# Fitting an antibody Fv to a Paenibacillus Nudix hydrolase domain

The target is a Nudix hydrolase domain-containing protein from Paenibacillus, and the sequence shown may be one domain of it. Nudix enzymes typically hydrolyse nucleoside diphosphates linked to other groups. The binder is an antibody Fv, a VH and a VL domain. Structures and outcomes alike were computed here, and no affinity was measured.

Target sequence: MKSNGRGTLSMIIKKRAQAILIENGRLLMVRHFDTTIGQHYWCLPGGGIEQGEMPEQAVVRELQEETGLTVRITDHLGEQYFAGVSHGYAATVTFAAVAVAGTLALGYDPEHADWDVKFLQEVAWRPIDGLLMDKLERYFFRKRKIILR

Starting design, VH and VL: VH: QVQLVQSGGGVVQPRRSLRLSCAASGFTFTGAASHWVRQAPGKGLEWVAVIKYGGGYKYYADSVKGRFTVSRDNSKNTLYLQMNSLRAEDTSVYYCARYDIYRNKVTRRVTLHVTWGQGTLVTVSS VL: QPVLTQPPSASGSPGQRVTISCSGSSSLSEDGNVNWYQQLPGTAPKLLIYSNDERPSGVPDRFSGSKSGTSASLAISGLQSEDEAVYYCAAVDPENSDDRVFGGGTKLTVL

The predicted pose of the binder on its target:
């Protein structure tokens, strides 16, 4: 549970682990529906780091669960912290990774109530246009621009 | 079928308080997000606040942060907006809106449906 | 301070196609989503489009939305007299804030 307002329930701050995979000029992305704002959004595949789990383990697990792909981490790109929360997370840990097995397939949502859950709606290799490249460089690759091949 | 019936508006002096109510029928307040949106006379729409029924997720517009509090009472199936330290610029018709998420279990496709209350006028006047 | 810019008015004849623009480089990021609302005179708003281009159940397919970068557009094809209303865009940016920001509204007149 999270809270962005004063005087409501406090929530344990959660970190998200996520991965950048780029193949043939396309970025692997997932589309979620966020029930708290009634909106779809595209993001990097990933998810919450579970108790006792290293961020690298969380990325590998979440990529398999959401996309059907087995991935290998190739680099640690950094952590980012938000002033509030973004889709239930106060911070993200981002890795670079490559797919080493599996076939892209839309993963499963957990059983859930109609609360506090993002519904996975789509998974795709999306073309990287100039705006997306600028965002990637601004937030993740500022010092590592040549990594993006 | 979801219906939202609003009450609690009226004329109030500056720096006073008022509580708006939005009573719902045809559903429970589990898992639905609810919003407050206002419209000053002759003006456009302004988002005010949101609450998620399943938890303490609440957001407020900067113009009302610290003065307004959104809440709900599940036993009465009613959403509230507590408005403190009212100012002349808070004069508006206030709408409540309920966002319902419908998920097809087979296709997993999610759709959004929004139900609005009829609106409640609040006038802040000396 | 976020701002969404809409033309204050638009017009068209029955059967024509009209578009209503919404732009906001500071309020509407590349990843931000746009909703569109219709408000008939004296009534509550009605959600017309969400997530840039999704229609809720019951909204005719002659209403469509699109977004490119920091600009969004609502298109109404086969214009009808009952489409005469004020149309608002609204932005949600889940990466930076969960706030919603409304445009100033576009009054559509059907001639």
């Amino acid at each position: 549970m999270k809270s962005n307002g004063r005087g409501t329930l406090s929530m344990i701050i959660k970190k998200r682990a996520q991965a950048i995979l780029i193949e043939n000029g396309r970025l692997l992305m997932v589309r979620h529906f966020d029930t708290t704002i009634g909106q779809h959004y595209w993001c990097l595949p990933g998810g919450g780091i579970e108790q006792g789990e290293m961020p690298e383990q969380a990325v590998v697990r979440e990529l398999q669960e959401e996309t059907g792909l087995t991935v290998r981490i190739t680099d640690h790109l950094g952590e980012q912290y938000f002033a509030g929360v973004s889709h239930g997370y106060a911070a993200t840990v981002t890795f670079a990774a490559v797919a080493v097995a599996g076939t892209l397939a839309l993963g499963y949502d957990p059983e859930h109530a109609d609360w506090d859950v993002k519904f996975l709606q789509e998974v795709a290799w999306r073309p990287i246009d100039g705006l997306l490249m600028d965002k990637l460089e601004r937030y993740f690759f500022r010092k590592r621009k040549i990594i993006l091949r | 079928q979801v219906q939202l019936v609003q009450s609690g508006g009226g004329v109030v002096q500056p720096r006073r308080s008022l509580r708006l109510s939005c009573a719902a029928s045809g559903f429970t307040f589990t898992g639905a997000a609810s919003h407050w949106v206002r419209q000053a006379p002759g003006k456009g729409l302004e988002w005010v606040a949101v609450i998620k029924y399943g938890g303490g997720y609440k957001y407020y517009a900067d113009s009302v942060k610290g003065r307004f509090t959104v809440s709900r009472d599940n036993s009465k199936n009613t959403l509230y907006l507590q408005m403190n330290s009212l100012r002349a610029e808070d004069t508006s018709v206030y709408y409540c809106a309920r966002y319902d998420i419908y998920r097809n279990k087979v296709t997993r496709r999610v759709t959004l449906h929004v139900t609005w209350g009829q609106g409640t006028l609040v006038t802040v006047s000396s | 301070q976020p701002v969404l810019t809409q033309p204050p008015s638009a017009s068209g004849s029955p059967g024509q196609r009209v578009t209503i623009s919404c732009s906001g480089s500071s309020s509407l990021s590349e990843d931000g989503n746009v909703n569109w609302y219709q408000q008939l005179p004296g009534t509550a708003p009605k959600l017309l489009i969400y997530s840039n281009d999704e229609r809720p159940s019951g909204v005719p397919d002659r209403f469509s939305g699109s977004k490119s970068g920091t600009s969004a557009s609502l298109a109404i094809s086969g214009l009808q007299s009952e489409d005469e209303a004020v149309y608002y865009c609204a932005a949600v940016d889940p990466e930076n804030s969960d706030d919603r920001v409304f445009g100033g509204g576009t009054k559509l007149t059907v001639l």

Residues are numbered sequentially along each chain, not by an antibody scheme.

In the starting model, the two domains shared a stretch of target running from F33 to H40. VL lay over target Q39 and H40, with N33 and N35 in CDR-L1 and S51 in CDR-L2 forming H-bonds there. VL D31 formed a salt bridge with target K135. On the other side, the long CDR-H3 reached two target regions: VH R103 and R108 both paired with target D109, while VH V110 sat against F33, F119 and Q121. VH K52, in CDR-H2, formed a salt bridge with target D116.

This design was the first reference. Each variant below was compared with the reference of the moment and replaced it only if it was predicted to be better.

## VH V110P

V110 sits in CDR-H3. In the reference its side chain packed against target F33, F119 and Q121, and its backbone formed an H-bond with Q121. The swap put a rigid proline there.

The variant was expected to hurt, so the reference stayed as it was. The model gave no reliable placement for P110, so its new contacts are unknown. One likely reason is that proline, which has no backbone N-H, is poorly suited to a position that uses a backbone H-bond.

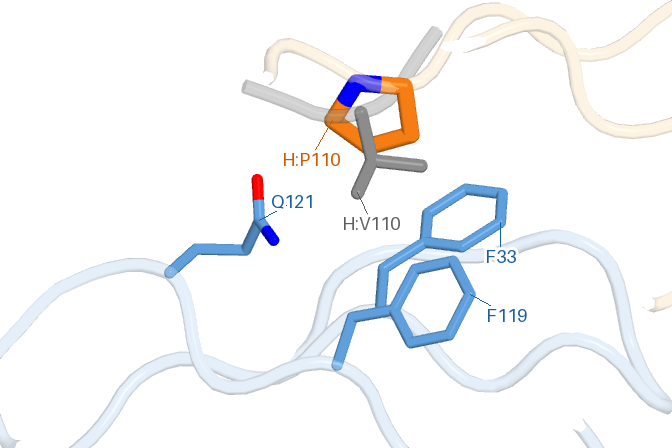
Close-up of VH V110P with target residues F33, F119 and Q121; the old side chain is gray, the new one orange and the target blue. Dashes in these pictures mark polar contacts in a single prediction; the discussion ignores those that don't recur across predictions.

## VL D53L

D53 is in CDR-L2, at the edge of the interface, where it only grazed target R31. The swap traded a small acid for a greasy leucine.

Little change was expected either way, and the reference was kept. L53 still only brushed R31. The pose moved somewhat, and VH L112 lost its contact with target G38. A side chain that makes so little contact probably has little to gain or lose.

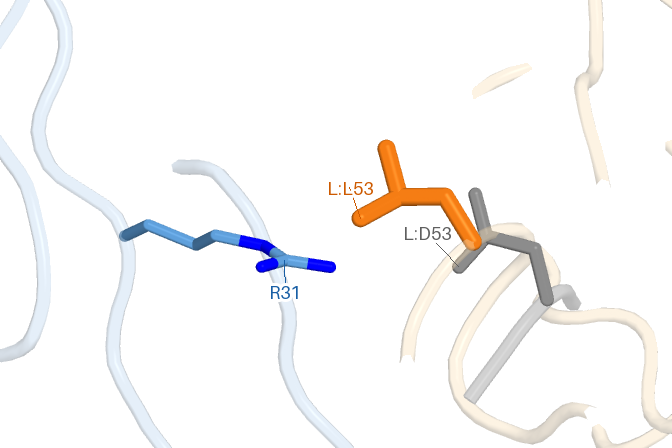
Close-up of VL D53L with target residue R31.

## VH A33Y/VL E54Q

This variant changed both chains. VH A33, in CDR-H1, lay close to target T35 with hardly any contact. VL E54, in CDR-L2, formed a salt bridge with target R31 and packed against H40. The swaps gave VH a large aromatic side chain and took the charge off VL E54.

The pair was predicted to be about level with the reference, which was not replaced. VH Y33 now reached target G38, while VL Q54 kept H40 but lost the salt bridge, as expected for an uncharged side chain. VL S51 gained a backbone H-bond to R31, but VL R100 lost its H-bond to the backbone of I37. Gains and losses may have offset each other; the pair cannot show what either swap did alone.

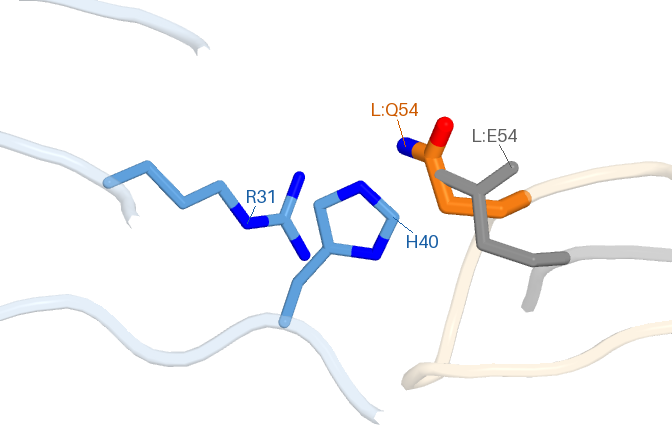
Close-up of VL E54Q with target residues R31 and H40.

## VL N33S/P94I

Both swaps were in VL. N33, in CDR-L1, used its side chain to H-bond with target Q39 and with the backbone of H40. P94, in CDR-L3, packed against target H87. Serine is a smaller polar residue than asparagine, and isoleucine is a more flexible hydrophobic one than proline.

The variant was expected to help, and it became the new reference. S33 kept the H-bond to the H40 backbone, added a backbone H-bond to Q39 and packed against Q39. I94 made only slight contact with I37 and H87. The pose shifted too: VH Y99 now packed on target I37, while VL E54 lost both its salt bridge with R31 and its contact with H40. A small polar residue seems to suit the tight contact at VL 33, though the benefit cannot be assigned to one swap.

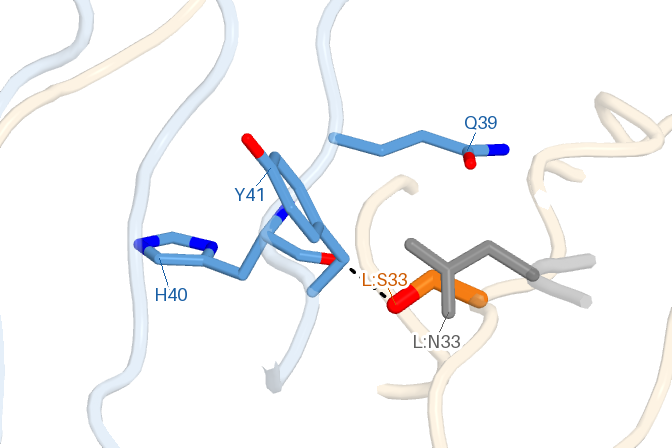
Close-up of VL N33S with target residues Q39, H40 and Y41.

## VH I101V/V110P

Proline at VH 110 returned, this time on the new reference and alongside a second CDR-H3 swap. I101 packed against target F33 and T35. V110 still touched F33, F119 and Q121, but its backbone H-bond to Q121 was no longer seen.

The variant was expected to help and became the reference. V101, though smaller, kept F33 and T35 and added F119. P110 packed against F33, H40 and Q121. With the backbone H-bond already absent, proline may have had less to lose here than in its first appearance. The background and the partner swap had both changed, however, so neither edit can be credited alone.

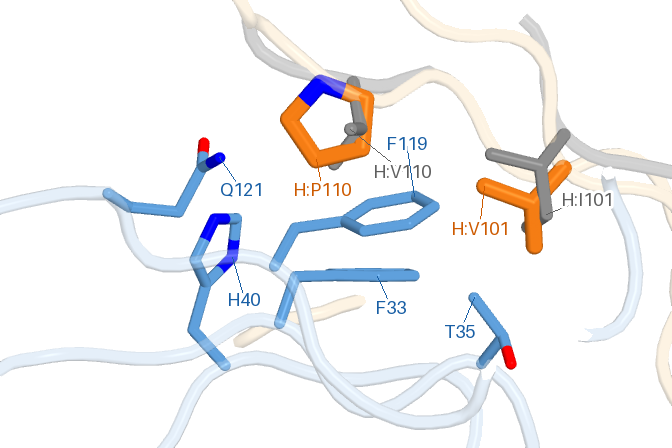
Close-up of VH I101V/V110P with target residues F33, T35, H40, F119 and Q121.

## VL S33R

This single swap went back to VL 33 in CDR-L1, where S33 packed on target Q39, formed a backbone H-bond to it and used its side chain to H-bond with the backbone of H40. Arginine is much longer and carries a positive charge.

It was expected to hurt badly, and S33 stayed in the reference. R33 had no dependable modelled position, so its contacts cannot be described. Its bulk is a likely problem where a small residue had fitted closely.

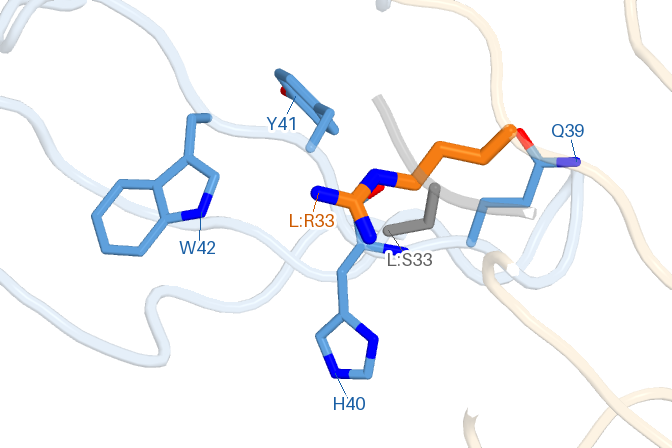
Close-up of VL S33R with target residues Q39, H40, Y41 and W42.

## VH R103S

R103, in CDR-H3, formed a salt bridge with target D109 and packed against F119. Serine is short and neutral, so this swap tested the arginine on its own.

The predicted loss was large, and the reference was unchanged. S103 only skimmed F119, and the salt bridge was gone. VH R108 picked up a contact with target Y108, which evidently did not make up for it. The likely cause is the loss of both the positive charge facing D109 and the reach of the long side chain.

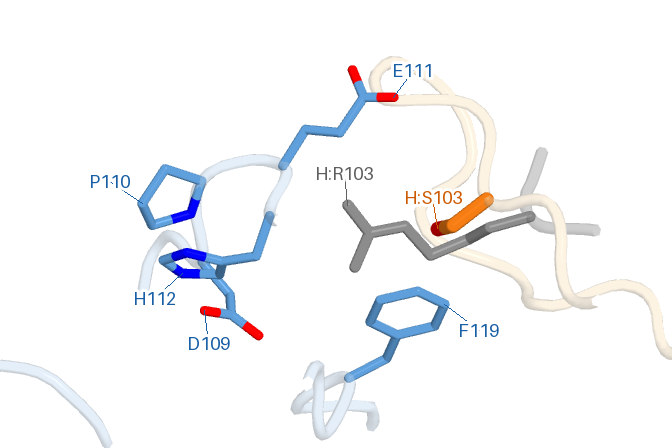
Close-up of VH R103S with target residues D109, P110, E111, H112 and F119.

## VH Y99W/R108V

Two more CDR-H3 residues changed together. Y99 packed against target I37 and G38. R108 was among the busiest residues in the interface: it formed a salt bridge with target D109, its side chain H-bonded to the backbones of G107 and L120, its own backbone H-bonded to Q121, and it packed on L106 and D109.

This variant, too, was expected to hurt badly, and it was not carried forward. Neither new side chain could be placed with confidence. Valine cannot form a salt bridge or side-chain H-bonds, which probably contributed, but the effect of Y99W cannot be separated out.

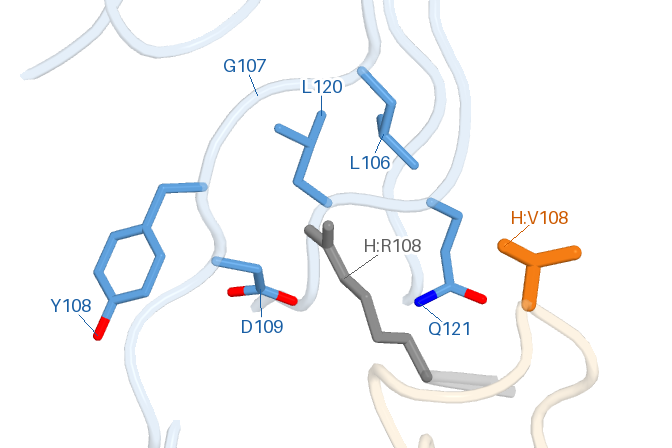
Close-up of VH R108V, with the variant laid onto the earlier design's pose, and target residues L106, G107, Y108, D109, L120 and Q121.

## VH Y99A/VL I94V

Here VH Y99 was cut back to alanine, removing the ring that packed on target I37 and G38. In VL, I94, which now packed on target Y41, was shortened to valine.

The pair was expected to hurt, and the reference held. Neither A99 nor V94 kept a steady contact with the target, and the pose shifted. The lost hydrophobic contact is a reasonable explanation, but the two positions were not tested separately.

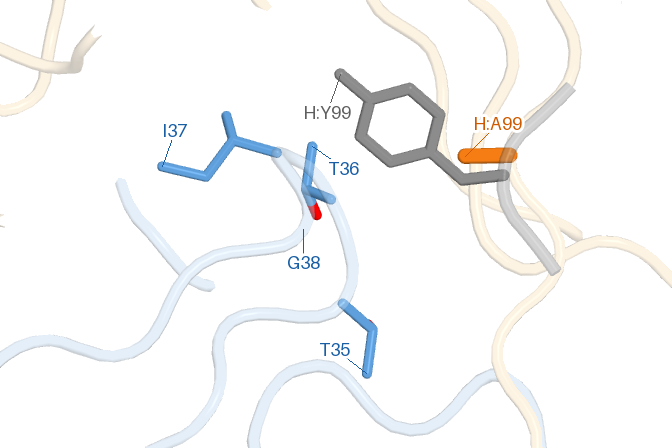
Close-up of VH Y99A with target residues T35, T36, I37 and G38.

## VH K52S

K52 is in CDR-H2. In the starting design it paired with target D116, but in the current reference it only packed on T36 and V117. The swap replaced a long, charged side chain with a small polar one.

This single swap was expected to help, and S52 entered the reference. S52 itself barely met V117, and VH Y53 lost its contact with target W115. The gains were in VL: N35 packed on Q39, A90 made a backbone H-bond to Q39, and R100 formed an H-bond with T36. With no salt bridge left, the lysine may have been giving little in return for its charge.

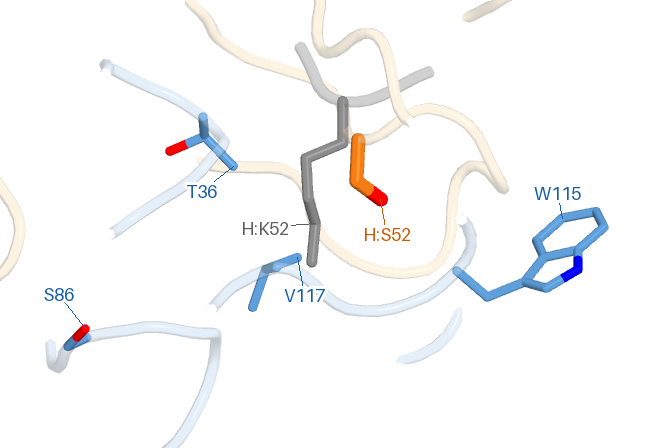
Close-up of VH K52S with target residues T36, S86, W115 and V117.

## VH P110L/VL D31Y

VH P110 packed on target F33, F119 and Q121. VL D31, in CDR-L1, formed salt bridges with target R126 and K135, packed on W42 and shared a backbone-to-backbone H-bond with it. The swaps brought in leucine and tyrosine.

Together they were expected to hurt badly, so both old residues stayed. VH L110 kept F33 and F119 but lost Q121. VL Y31 packed on L131 and made none of D31's earlier contacts. In the shifted pose, VH R103 also lost its contact with F119. Removing a negative charge that faced two basic residues is the most likely harm, although the leucine may have added to it.

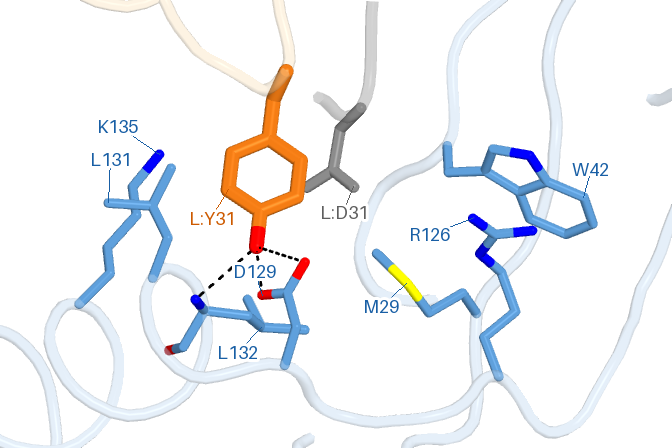
Close-up of VL D31Y with target residues M29, W42, R126, D129, L131, L132 and K135.

## VH Y59F/VL E95K

VH Y59, in CDR-H2, packed on target G84. VL E95, in CDR-L3, formed a salt bridge with target K135. Phenylalanine removes only tyrosine's hydroxyl group, but lysine reverses glutamate's charge.

A large loss was predicted, and the reference did not move. F59 had no steady contact, and K95 merely grazed target Y139. The pose shifted, and VH Y99 lost I37. Placing a positive charge where one had faced K135 is the likeliest fault, though Y59F was not tested alone.

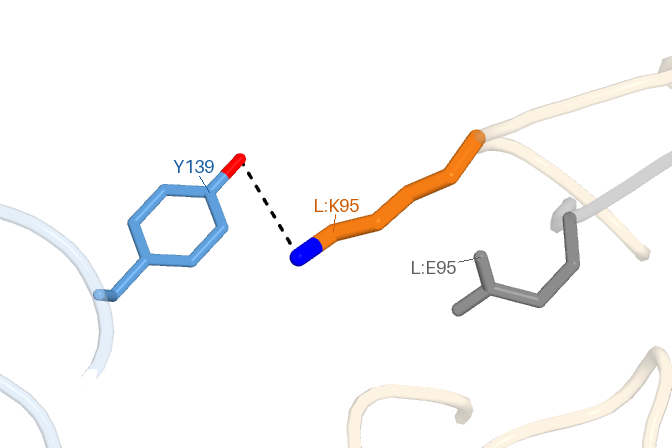
Close-up of VL E95K, with the old binder laid onto the new pose, and target residue Y139.

## VH R103F/VL S33Y

Two positions seen before changed together. VH R103 formed its salt bridge with target D109, packed on F119 and H-bonded to the backbone of L120. VL S33 held Q39 and the backbone of H40 as before. Both replacements were large aromatics.

The variant was expected to hurt badly and was set aside. F103 still packed on F119 but lost the salt bridge and the H-bond. Y33 kept its backbone H-bond to Q39 and touched H40 and Y41 too, but lost the side-chain H-bond to the H40 backbone. The missing charge opposite D109 fits the earlier serine result at VH 103; how much Y33 added is unclear.

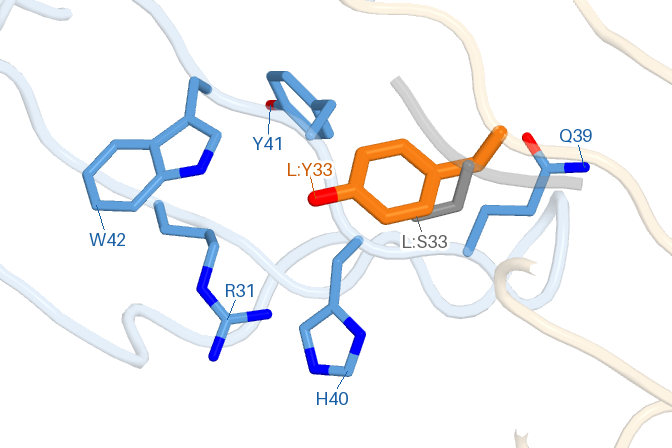
Close-up of VL S33Y with target residues R31, Q39, H40, Y41 and W42.

## VH G56L/Y99W

G56, in CDR-H2, had no steady contact with the target, and Y99 packed on I37. Leucine adds bulk to the first position, and tryptophan enlarges the aromatic ring at the second.

This pair was expected to hurt badly, and the reference stood. On paper the contacts looked no poorer: W99 kept I37 and added G38, L56 lightly touched L9 and D116, and VH S52 gained an H-bond to D116. The contacts therefore do not explain the result.

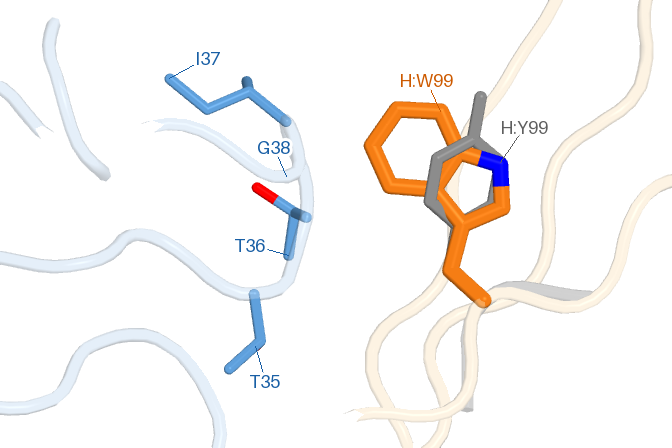
Close-up of VH Y99W with target residues T35, T36, I37 and G38.

## The final design

The overall best was the reference reached with VH K52S. It differs from the start by VH K52S/I101V/V110P and VL N33S/P94I, and it is predicted to be far better than the starting design.

Final design, VH and VL: VH: QVQLVQSGGGVVQPRRSLRLSCAASGFTFTGAASHWVRQAPGKGLEWVAVISYGGGYKYYADSVKGRFTVSRDNSKNTLYLQMNSLRAEDTSVYYCARYDVYRNKVTRRPTLHVTWGQGTLVTVSS VL: QPVLTQPPSASGSPGQRVTISCSGSSSLSEDGSVNWYQQLPGTAPKLLIYSNDERPSGVPDRFSGSKSGTSASLAISGLQSEDEAVYYCAAVDIENSDDRVFGGGTKLTVL

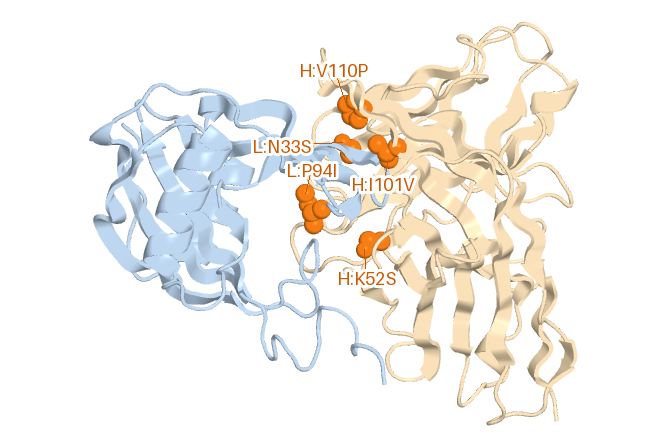
The whole final complex, with the target in pale blue, the binder in pale orange and the side chains that differ from the start as orange spheres.

## What this target wants from a binder

The predictions favor matching the target's charges. Target D109 is met by arginines at VH 103 and 108. The case for R103 is the stronger, since serine there was costly by itself; R108 was changed only alongside Y99. Target K135 is met by acids at VL 31 and 95, and D31 also pairs with R126. Keeping both acids looks wise, though each was lost only together with another swap.

At VL 33, beside target Q39 and H40, a small polar side chain is favored. Serine came in with a better variant, arginine was clearly costly alone, and tyrosine appeared in a poor pair.

Around target F33 and F119, compact hydrophobic residues at VH 101 and 110 are favored, but proline at 110 depends on its surroundings: it was expected to hurt in the starting design and to help later, alongside I101V. At VH 99, tyrosine is the safest choice on target I37, because every variant with alanine or tryptophan there fell behind, always with a second change present.

At VH 52, small and polar is favored over lysine in this pose. Edge positions such as VL 53 offer little leverage. Above all, the predictions advise against removing a charge that has a partner, reversing one that faces K135, or adding bulk where the fit is already close.